Reshaping a minibinder against serine O-acetyltransferase

The target, serine O-acetyltransferase from Pseudomonadota: MRGIKKVVKFLLFPGFRVEIYIRLLCHNREKGNMRAASFFSQRLRLYGLHISPKAKISKSVKFRHPTALVIGEGVVIEDDVIVYQSVTLGGANIGDGKKGRYPVVGSGTVIFSGVAIIGDVKIGRNCVIGANSVVKSDVPDSSVAVGSPARVVKRLK

The starting binder, 87 residues long: DDDFFFDPDDPEPGFAMHIAIMQAARRGGPEELIEVLRELLGSPRLPESAREQLSEAIDELAEAYADGELSEEEYKRRLIRLIALAQ

The target's site spans a helical patch around Phe16, loops bearing His65, Ile82, Tyr84, Phe112 and Ala131, and strands leading to a tail at Leu156. All structures and binding outcomes here are computational estimates, and none has been measured. Each candidate is compared with the parent sequence, the best design up to that point. Swaps are always in the binder, and the residues they contact are the target's.

1. Q: The starting binder has no reliable pose to read contacts from. Does p.Glu12Pro/p.His18Gln, in a loop and helix 1, hurt its predicted binding? A: No, it helps, and this becomes the parent. Gln18 rests on Tyr84 and Phe112 and hydrogen-bonds to Ser113. Pro12 finds no lasting partner but may stiffen the loop. Either swap could be responsible.

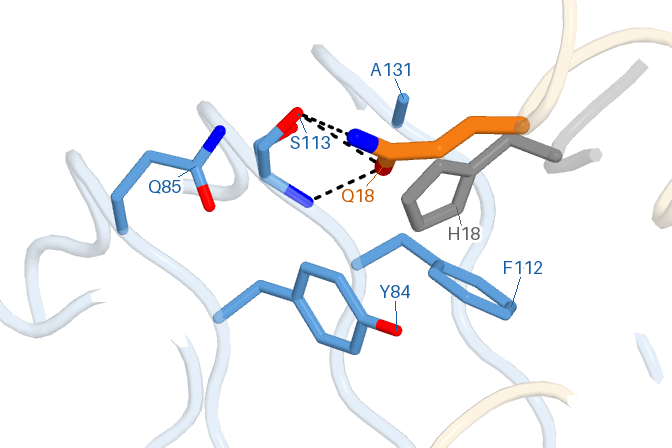
Position 18's p.His18Gln near Tyr84, Phe112 and Ser113, with the old side chain gray, the new orange and target residues blue. Only one of the repeated predictions is pictured each time, with dashes for its possible hydrogen bonds; the text follows the consensus of the predictions, so the two can differ.

2. Q: The binder's last residue, Gln87, packs against and hydrogen-bonds to Tyr84, while its backbone bonds to His65. Is p.Gln87Met a stronger or weaker binder in the model? A: Much stronger, and it is carried forward. Met87 keeps the packing and the His65 bond, adding a backbone bond to Arg64. A flexible, nonpolar side chain seems to suit the tyrosine better than an amide does.

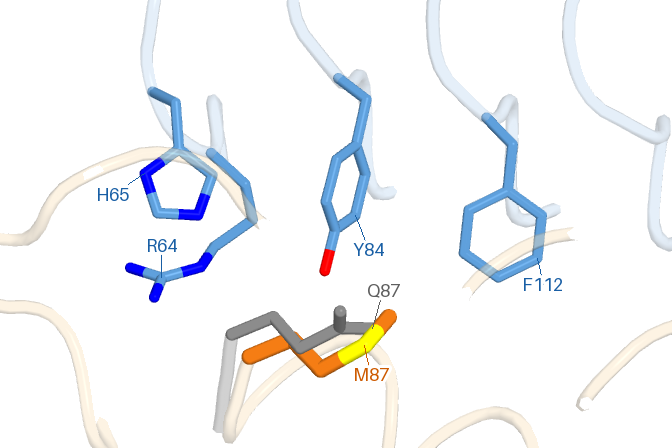
The p.Gln87Met swap beside Arg64, His65, Tyr84 and Phe112.

3. Q: Glu72, in helix 4, makes no consistent target contact. Would p.Glu72Arg be expected to bind better or worse? A: About the same, so the parent stays. Arg72 finds no partner either, which probably explains why reversing the charge matters so little.

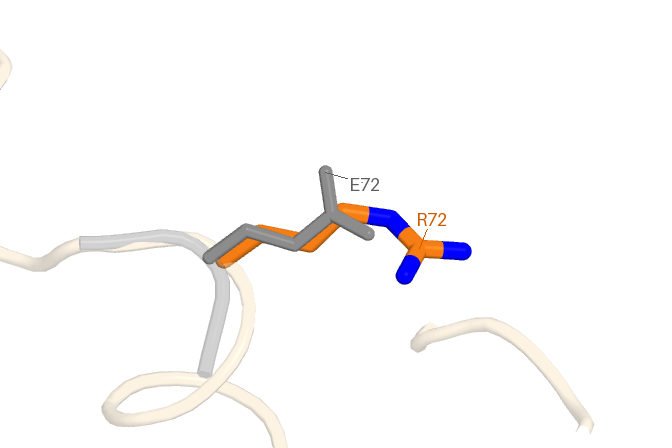
The p.Glu72Arg swap, with no target residue close enough to draw.

4. Q: The binder's Asp1 grazes Arg2, Lys6 and Arg23, and Gln18 contacts Phe112 and Ser113. Does p.Asp1His/p.Gln18His hurt predicted binding? A: No, it is essentially unchanged, and the parent stands. His1 skims Lys62. His18 keeps Phe112, reaches Ala131 and hydrogen-bonds to its backbone, perhaps replacing the Ser113 bonds. With histidine tolerated here, Pro12 looks the likelier source of the first gain.

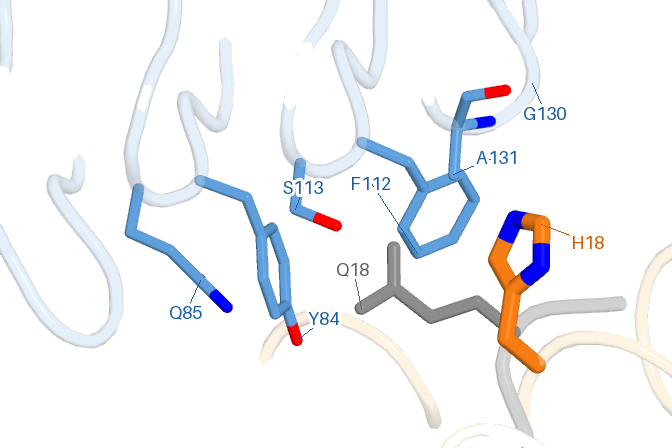
The p.Gln18His swap near Phe112, Ser113 and Ala131.

5. Q: Pro12 leans on His65, Arg26 in helix 1 on Val153, and Arg77 in helix 4 on Asn126 and Leu156. Is p.Pro12Leu/p.Arg26Lys/p.Arg77Ser predicted to be stronger or weaker? A: Weaker. Leu12 and Lys26 keep their partners, but short Ser77 loses Asn126, and backbone bonds to Arg64 and Lys157 disappear elsewhere. Lost reach or a looser loop could account for it.

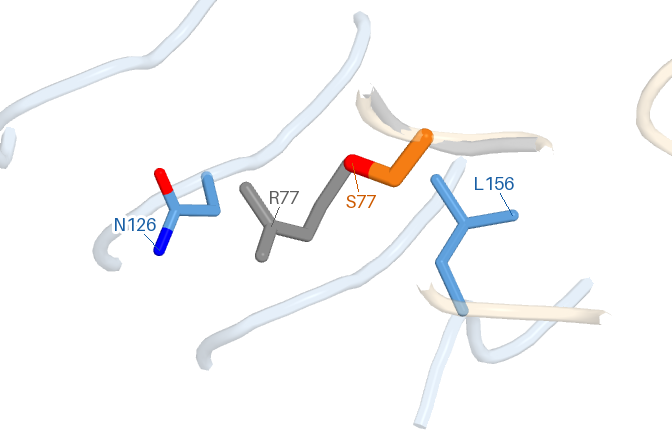
The p.Arg77Ser swap beside Asn126 and Leu156.

6. Q: Phe4 has no regular partner. In helix 1, Met22 covers Phe112, Val128 and Gly130, and Ala25 brushes Lys154 and Leu156. Would p.Phe4Leu/p.Met22Leu/p.Ala25Ser bind better or worse in the model? A: Worse. Leu4 and Ser25 make only glancing contacts, while Leu22 keeps Gly130 but trades Phe112 and Val128 for Val146. Methionine's unbranched chain may fit this patch better, though its effect is not isolated.

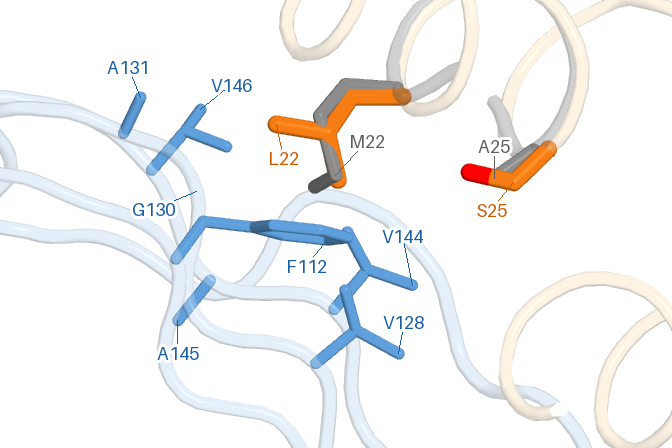
The p.Met22Leu/p.Ala25Ser swaps near Phe112, Val128, Gly130, Val144 and Val146.

7. Q: Pro13 sits against His65 and Phe15 against Ala131. Arg81, in helix 4, packs on Asp80 and Ile82 and hydrogen-bonds to Asp80's backbone. Does p.Pro13Ile/p.Phe15Met/p.Arg81Asn hurt predicted binding? A: Yes, badly, and no dependable pose remains. Asparagine may be too short to replace arginine, and losing a proline may loosen the loop, but the causes cannot be separated.

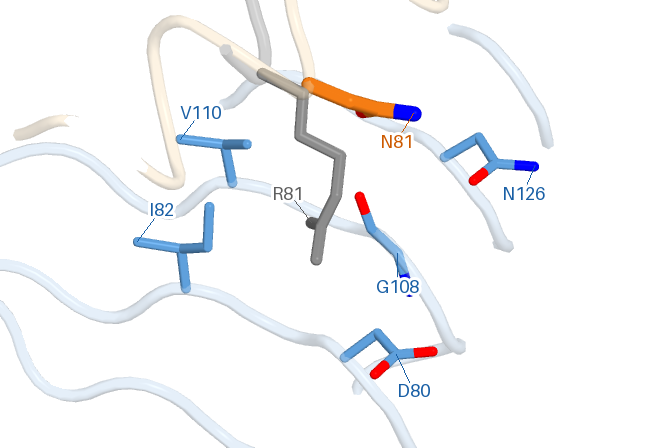
The p.Arg81Asn swap laid onto the earlier pose, near Asp80, Ile82 and Gly108.

8. Q: Glu73, in helix 4, forms a salt bridge with Lys154 and rests on Leu156. Is p.Glu73Met predicted to be stronger or weaker? A: Weaker. Met73 lies against Leu156 and Lys157, but the salt bridge is gone, as is the bond from the binder's Ser71 to Lys157's backbone. This lysine-rich tail probably prefers an acidic neighbor to extra hydrophobic surface.

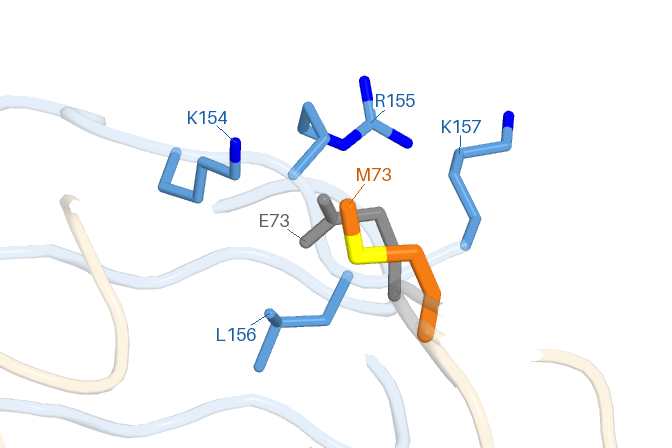
The p.Glu73Met swap beside Lys154, Arg155, Leu156 and Lys157.

9. Q: Ala86, at the end of helix 4, only grazes Arg64. Would p.Ala86Asn be expected to bind better or worse? A: Neither, and the parent is kept. Asn86 is equally peripheral. The binder's Pro8 slips off Gly15 and Phe16 at no evident cost.

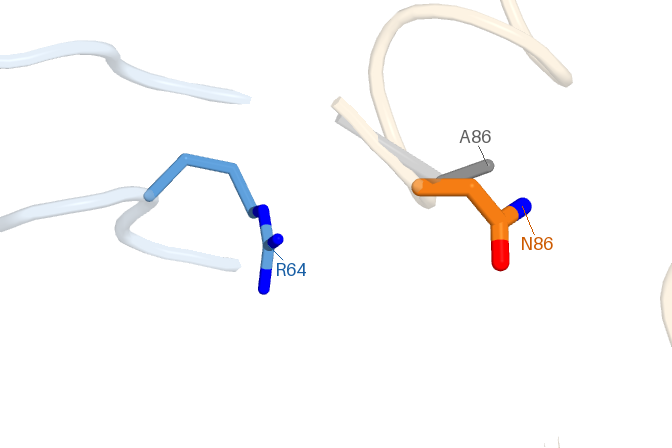
The p.Ala86Asn swap beside Arg64.

10. Q: Asp3 forms a salt bridge with Lys62 but lies near the like-charged Glu19, and Phe15 touches Ala131. Ala84, in helix 4, nestles against Val110 and Phe112, its backbone bonded to Tyr84. Does p.Asp3Glu/p.Phe15Leu/p.Ala84Val hurt predicted binding? A: Yes, severely, leaving the pose unresolved. Branched valine may crowd a spot sized for alanine, although the other swaps could contribute.

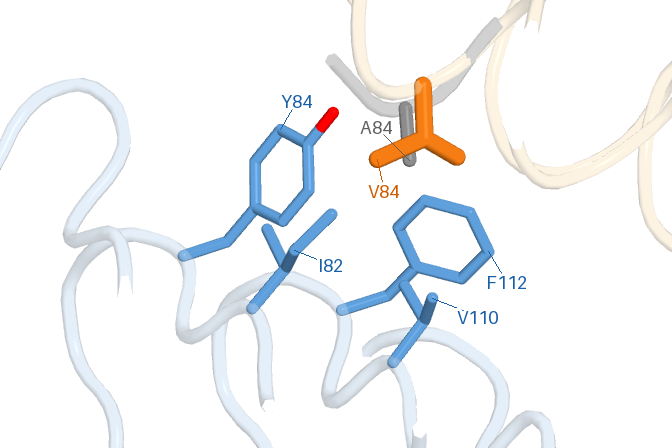
The p.Ala84Val swap amid Ile82, Tyr84, Val110 and Phe112.

11. Q: In helix 1, Phe15 rests on Ala131, while Ile21 has no stable target contact. Is p.Phe15Glu/p.Ile21Val stronger or weaker in the model? A: Stronger, and it becomes the parent. Glu15 just reaches Asn132, and Val21 now packs on Phe112. The smaller valine may let the helix settle closer, or glutamate may suit an exposed edge. Position 15 evidently need not be aromatic.

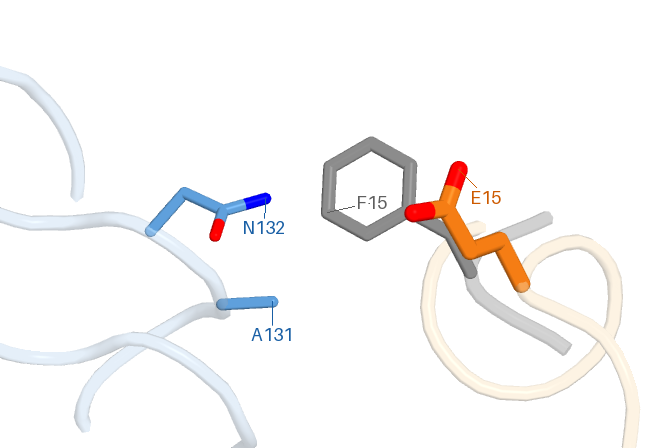
The p.Phe15Glu swap near Ala131 and Asn132.

12. Q: Asp2 lacks a steady partner. Ala84 sits against Ile82, Val110 and Phe112, and Met87 against Tyr84 and Phe112. Would p.Asp2Val/p.Ala84Gly/p.Met87Phe be expected to bind better or worse? A: Far worse. Val2 skims Lys62, while Gly84 and Phe87 lose all that packing and make only backbone bonds, to Arg64 and His65 respectively. Glycine removes a well-placed methyl group and can weaken a helix, and a rigid ring may fit poorly where methionine bends.

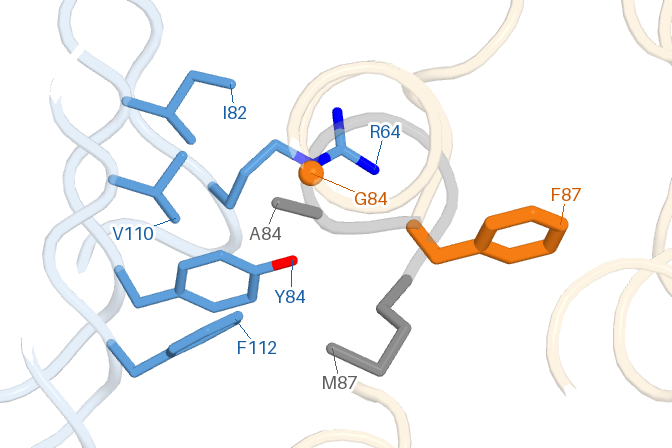
The p.Ala84Gly/p.Met87Phe swaps near Arg64, Ile82, Tyr84, Val110 and Phe112.

13. Q: Pro12 touches His65, and Ala25 touches Val144. Does p.Pro12Leu/p.Ala25Leu hurt predicted binding? A: Yes, greatly. Leu25 adds Val128, but Leu12 leaves His65, and the binder's Pro8 and Asp9 lose their hold on Gly15. A loosened loop would fit both setbacks involving Leu12, though extra bulk at position 25 could also displace the helix.

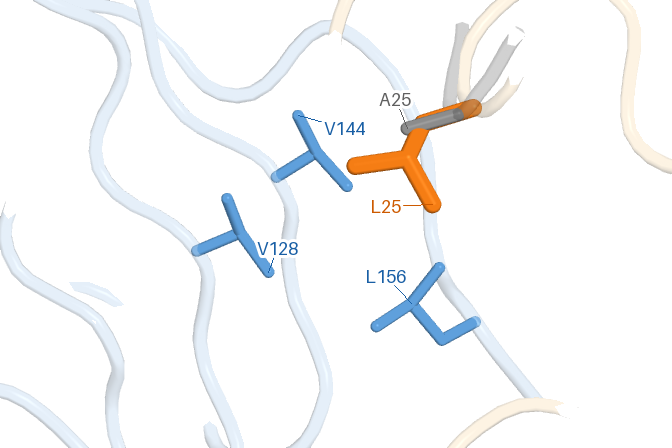
The p.Ala25Leu swap near Val128, Val144 and Leu156.

14. Q: Asp10, in the first loop, brushes His65. Gln18 contacts Phe112 and Ser113, and Lys76 in helix 4 has no fixed partner. Is p.Asp10Ala/p.Gln18Met/p.Lys76Ile predicted to be stronger or weaker? A: Stronger, and all three swaps are carried forward. Ala10's backbone bonds to His65, Met18 spreads over Tyr84, Phe112 and Ala131, and Ile76 meets Leu156. The binder's Asp9 also gains a bond to Phe16's backbone. Added nonpolar packing and a better-seated loop plausibly share the credit.

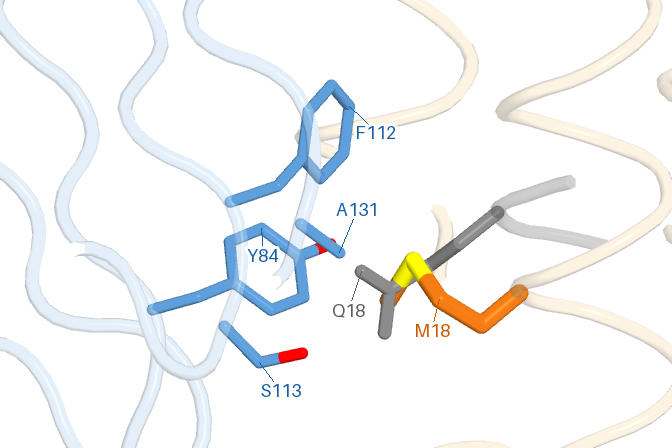
The p.Gln18Met swap among Tyr84, Phe112, Ser113 and Ala131.

15. Q: Phe6 lies against Lys62 and Arg64, and Met22 against Phe112, Gly130 and Ala131. Just past helix 1, Gly28's backbone bonds to Lys154. Would p.Phe6Gln/p.Met22Tyr/p.Gly28Glu bind better or worse in the model? A: Far worse, with no trustworthy pose. Each swap carries a risk: removing a ring from beside two cations, crowding a close-packed patch, or restricting a glycine turn.

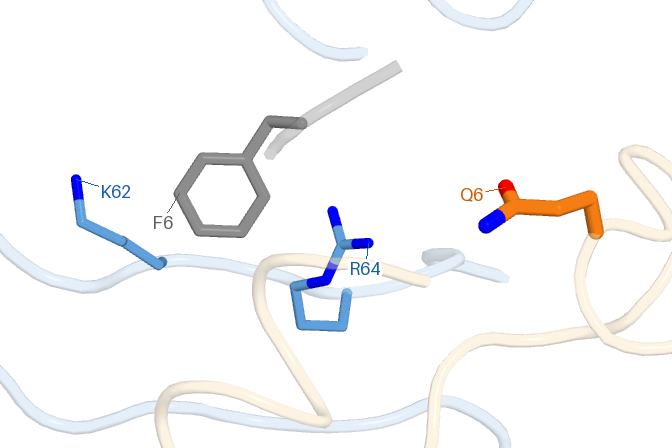
The p.Phe6Gln swap laid onto the earlier pose, beside Lys62 and Arg64.

16. Q: Asp2 has no consistent contact, while Met18 covers Tyr84, Phe112 and Ala131. Does p.Asp2Ala/p.Met18Gln hurt predicted binding? A: Yes, it does. Ala2 settles on Lys62. Gln18 keeps Phe112 and regains the Ser113 bonds but gives up Tyr84 and Ala131, and the binder's Ala10 loses its His65 bond. Either the thinner packing or the missing negative charge might be to blame.

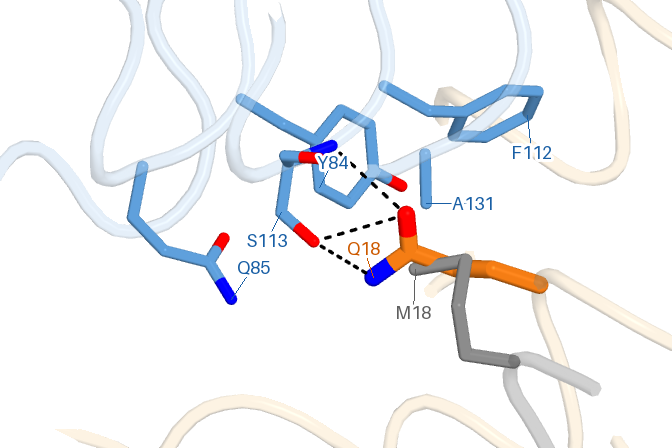
The p.Met18Gln swap near Tyr84, Phe112, Ser113 and Ala131.

17. Q: Met18 has those same partners, and Val36 in helix 2 has none on the target. Is p.Met18Gln/p.Val36Ile predicted to be stronger or weaker? A: Neither; it is on par with the parent, which stays. Ile36 remains off the interface, and this time Gln18 holds Tyr84 as well as Phe112 and Ser113. Glutamine can apparently stand in for methionine, so the previous loss may owe more to p.Asp2Ala.

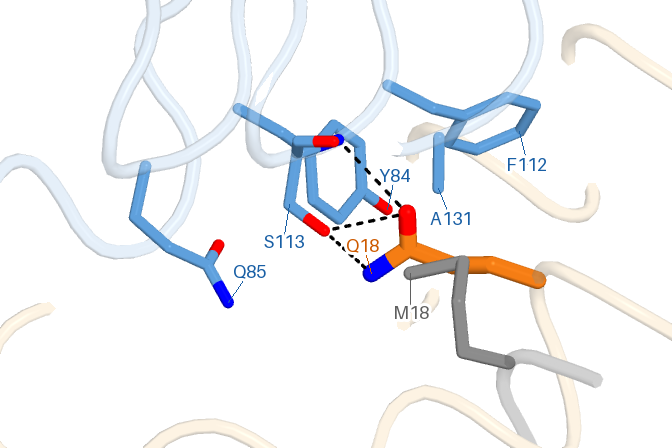
The p.Met18Gln swap with Tyr84, Gln85, Phe112, Ser113 and Ala131 around it.

18. Q: In helix 4, Arg78 makes no lasting target contact, and Leu85 packs against Lys62 and Ile82. Would p.Arg78Phe/p.Leu85Met be expected to bind better or worse? A: Much worse, and the model no longer places the binder confidently. Leucine's shape may matter here, or Phe78 may disturb the binder's fold; the contacts do not settle it.

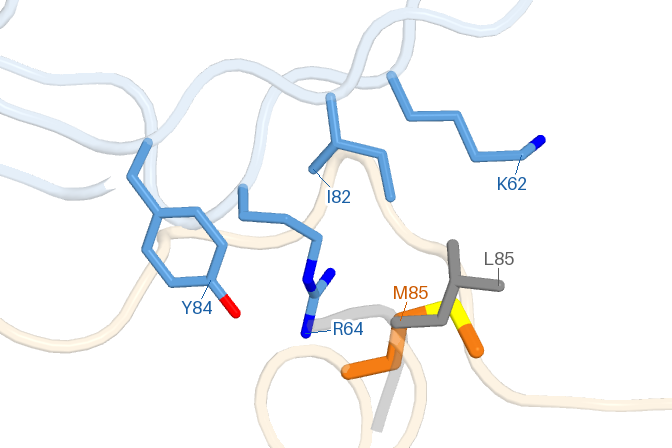
The p.Leu85Met swap laid onto the earlier pose, near Lys62, Arg64, Ile82 and Tyr84.

The best design is candidate 14, which has a confident modelled interface and is predicted to bind far better than the start. It carries p.Asp10Ala/p.Glu12Pro/p.Phe15Glu/p.His18Met/p.Ile21Val/p.Lys76Ile/p.Gln87Met.

Its sequence: DDDFFFDPDAPPPGEAMMIAVMQAARRGGPEELIEVLRELLGSPRLPESAREQLSEAIDELAEAYADGELSEEEYIRRLIRLIALAM

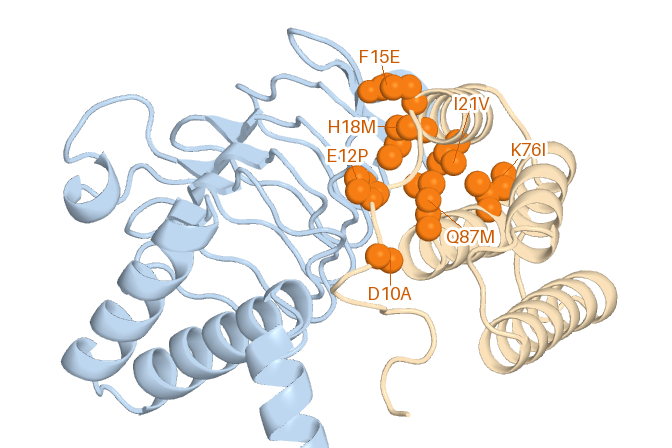
The final complex, with the target pale blue, the binder pale orange and side chains that differ from the start as orange spheres.

The predictions favor a mostly nonpolar face around the target's Ile82, Tyr84 and Phe112, supplied by the binder's Met18, Val21, Met22, Ile80, Ala84, Leu85 and Met87. Methionine at 87 has the clearest support, while position 18 also accepts glutamine and, in an earlier parent, histidine.

At the edges, they favor an acidic residue at binder position 73 near the target's lysine-rich tail, Ile76 against Leu156, and long arginines at 77 and 81 reaching Asn126 and Asp80. In the binder's first loop, Phe6 covers the target's Lys62 and Arg64, Asp9 bonds to the backbone of Gly15 and Phe16, and prolines 12 and 13 rest on His65.

The models argue against a nonpolar swap at binder position 73. More tentatively, since these swaps came in groups, they discourage replacing those prolines, Phe6, Met22, Gly28 or Leu85, shortening arginines 77 and 81, putting a ring at 87, or resizing the alanines at 25 and 84.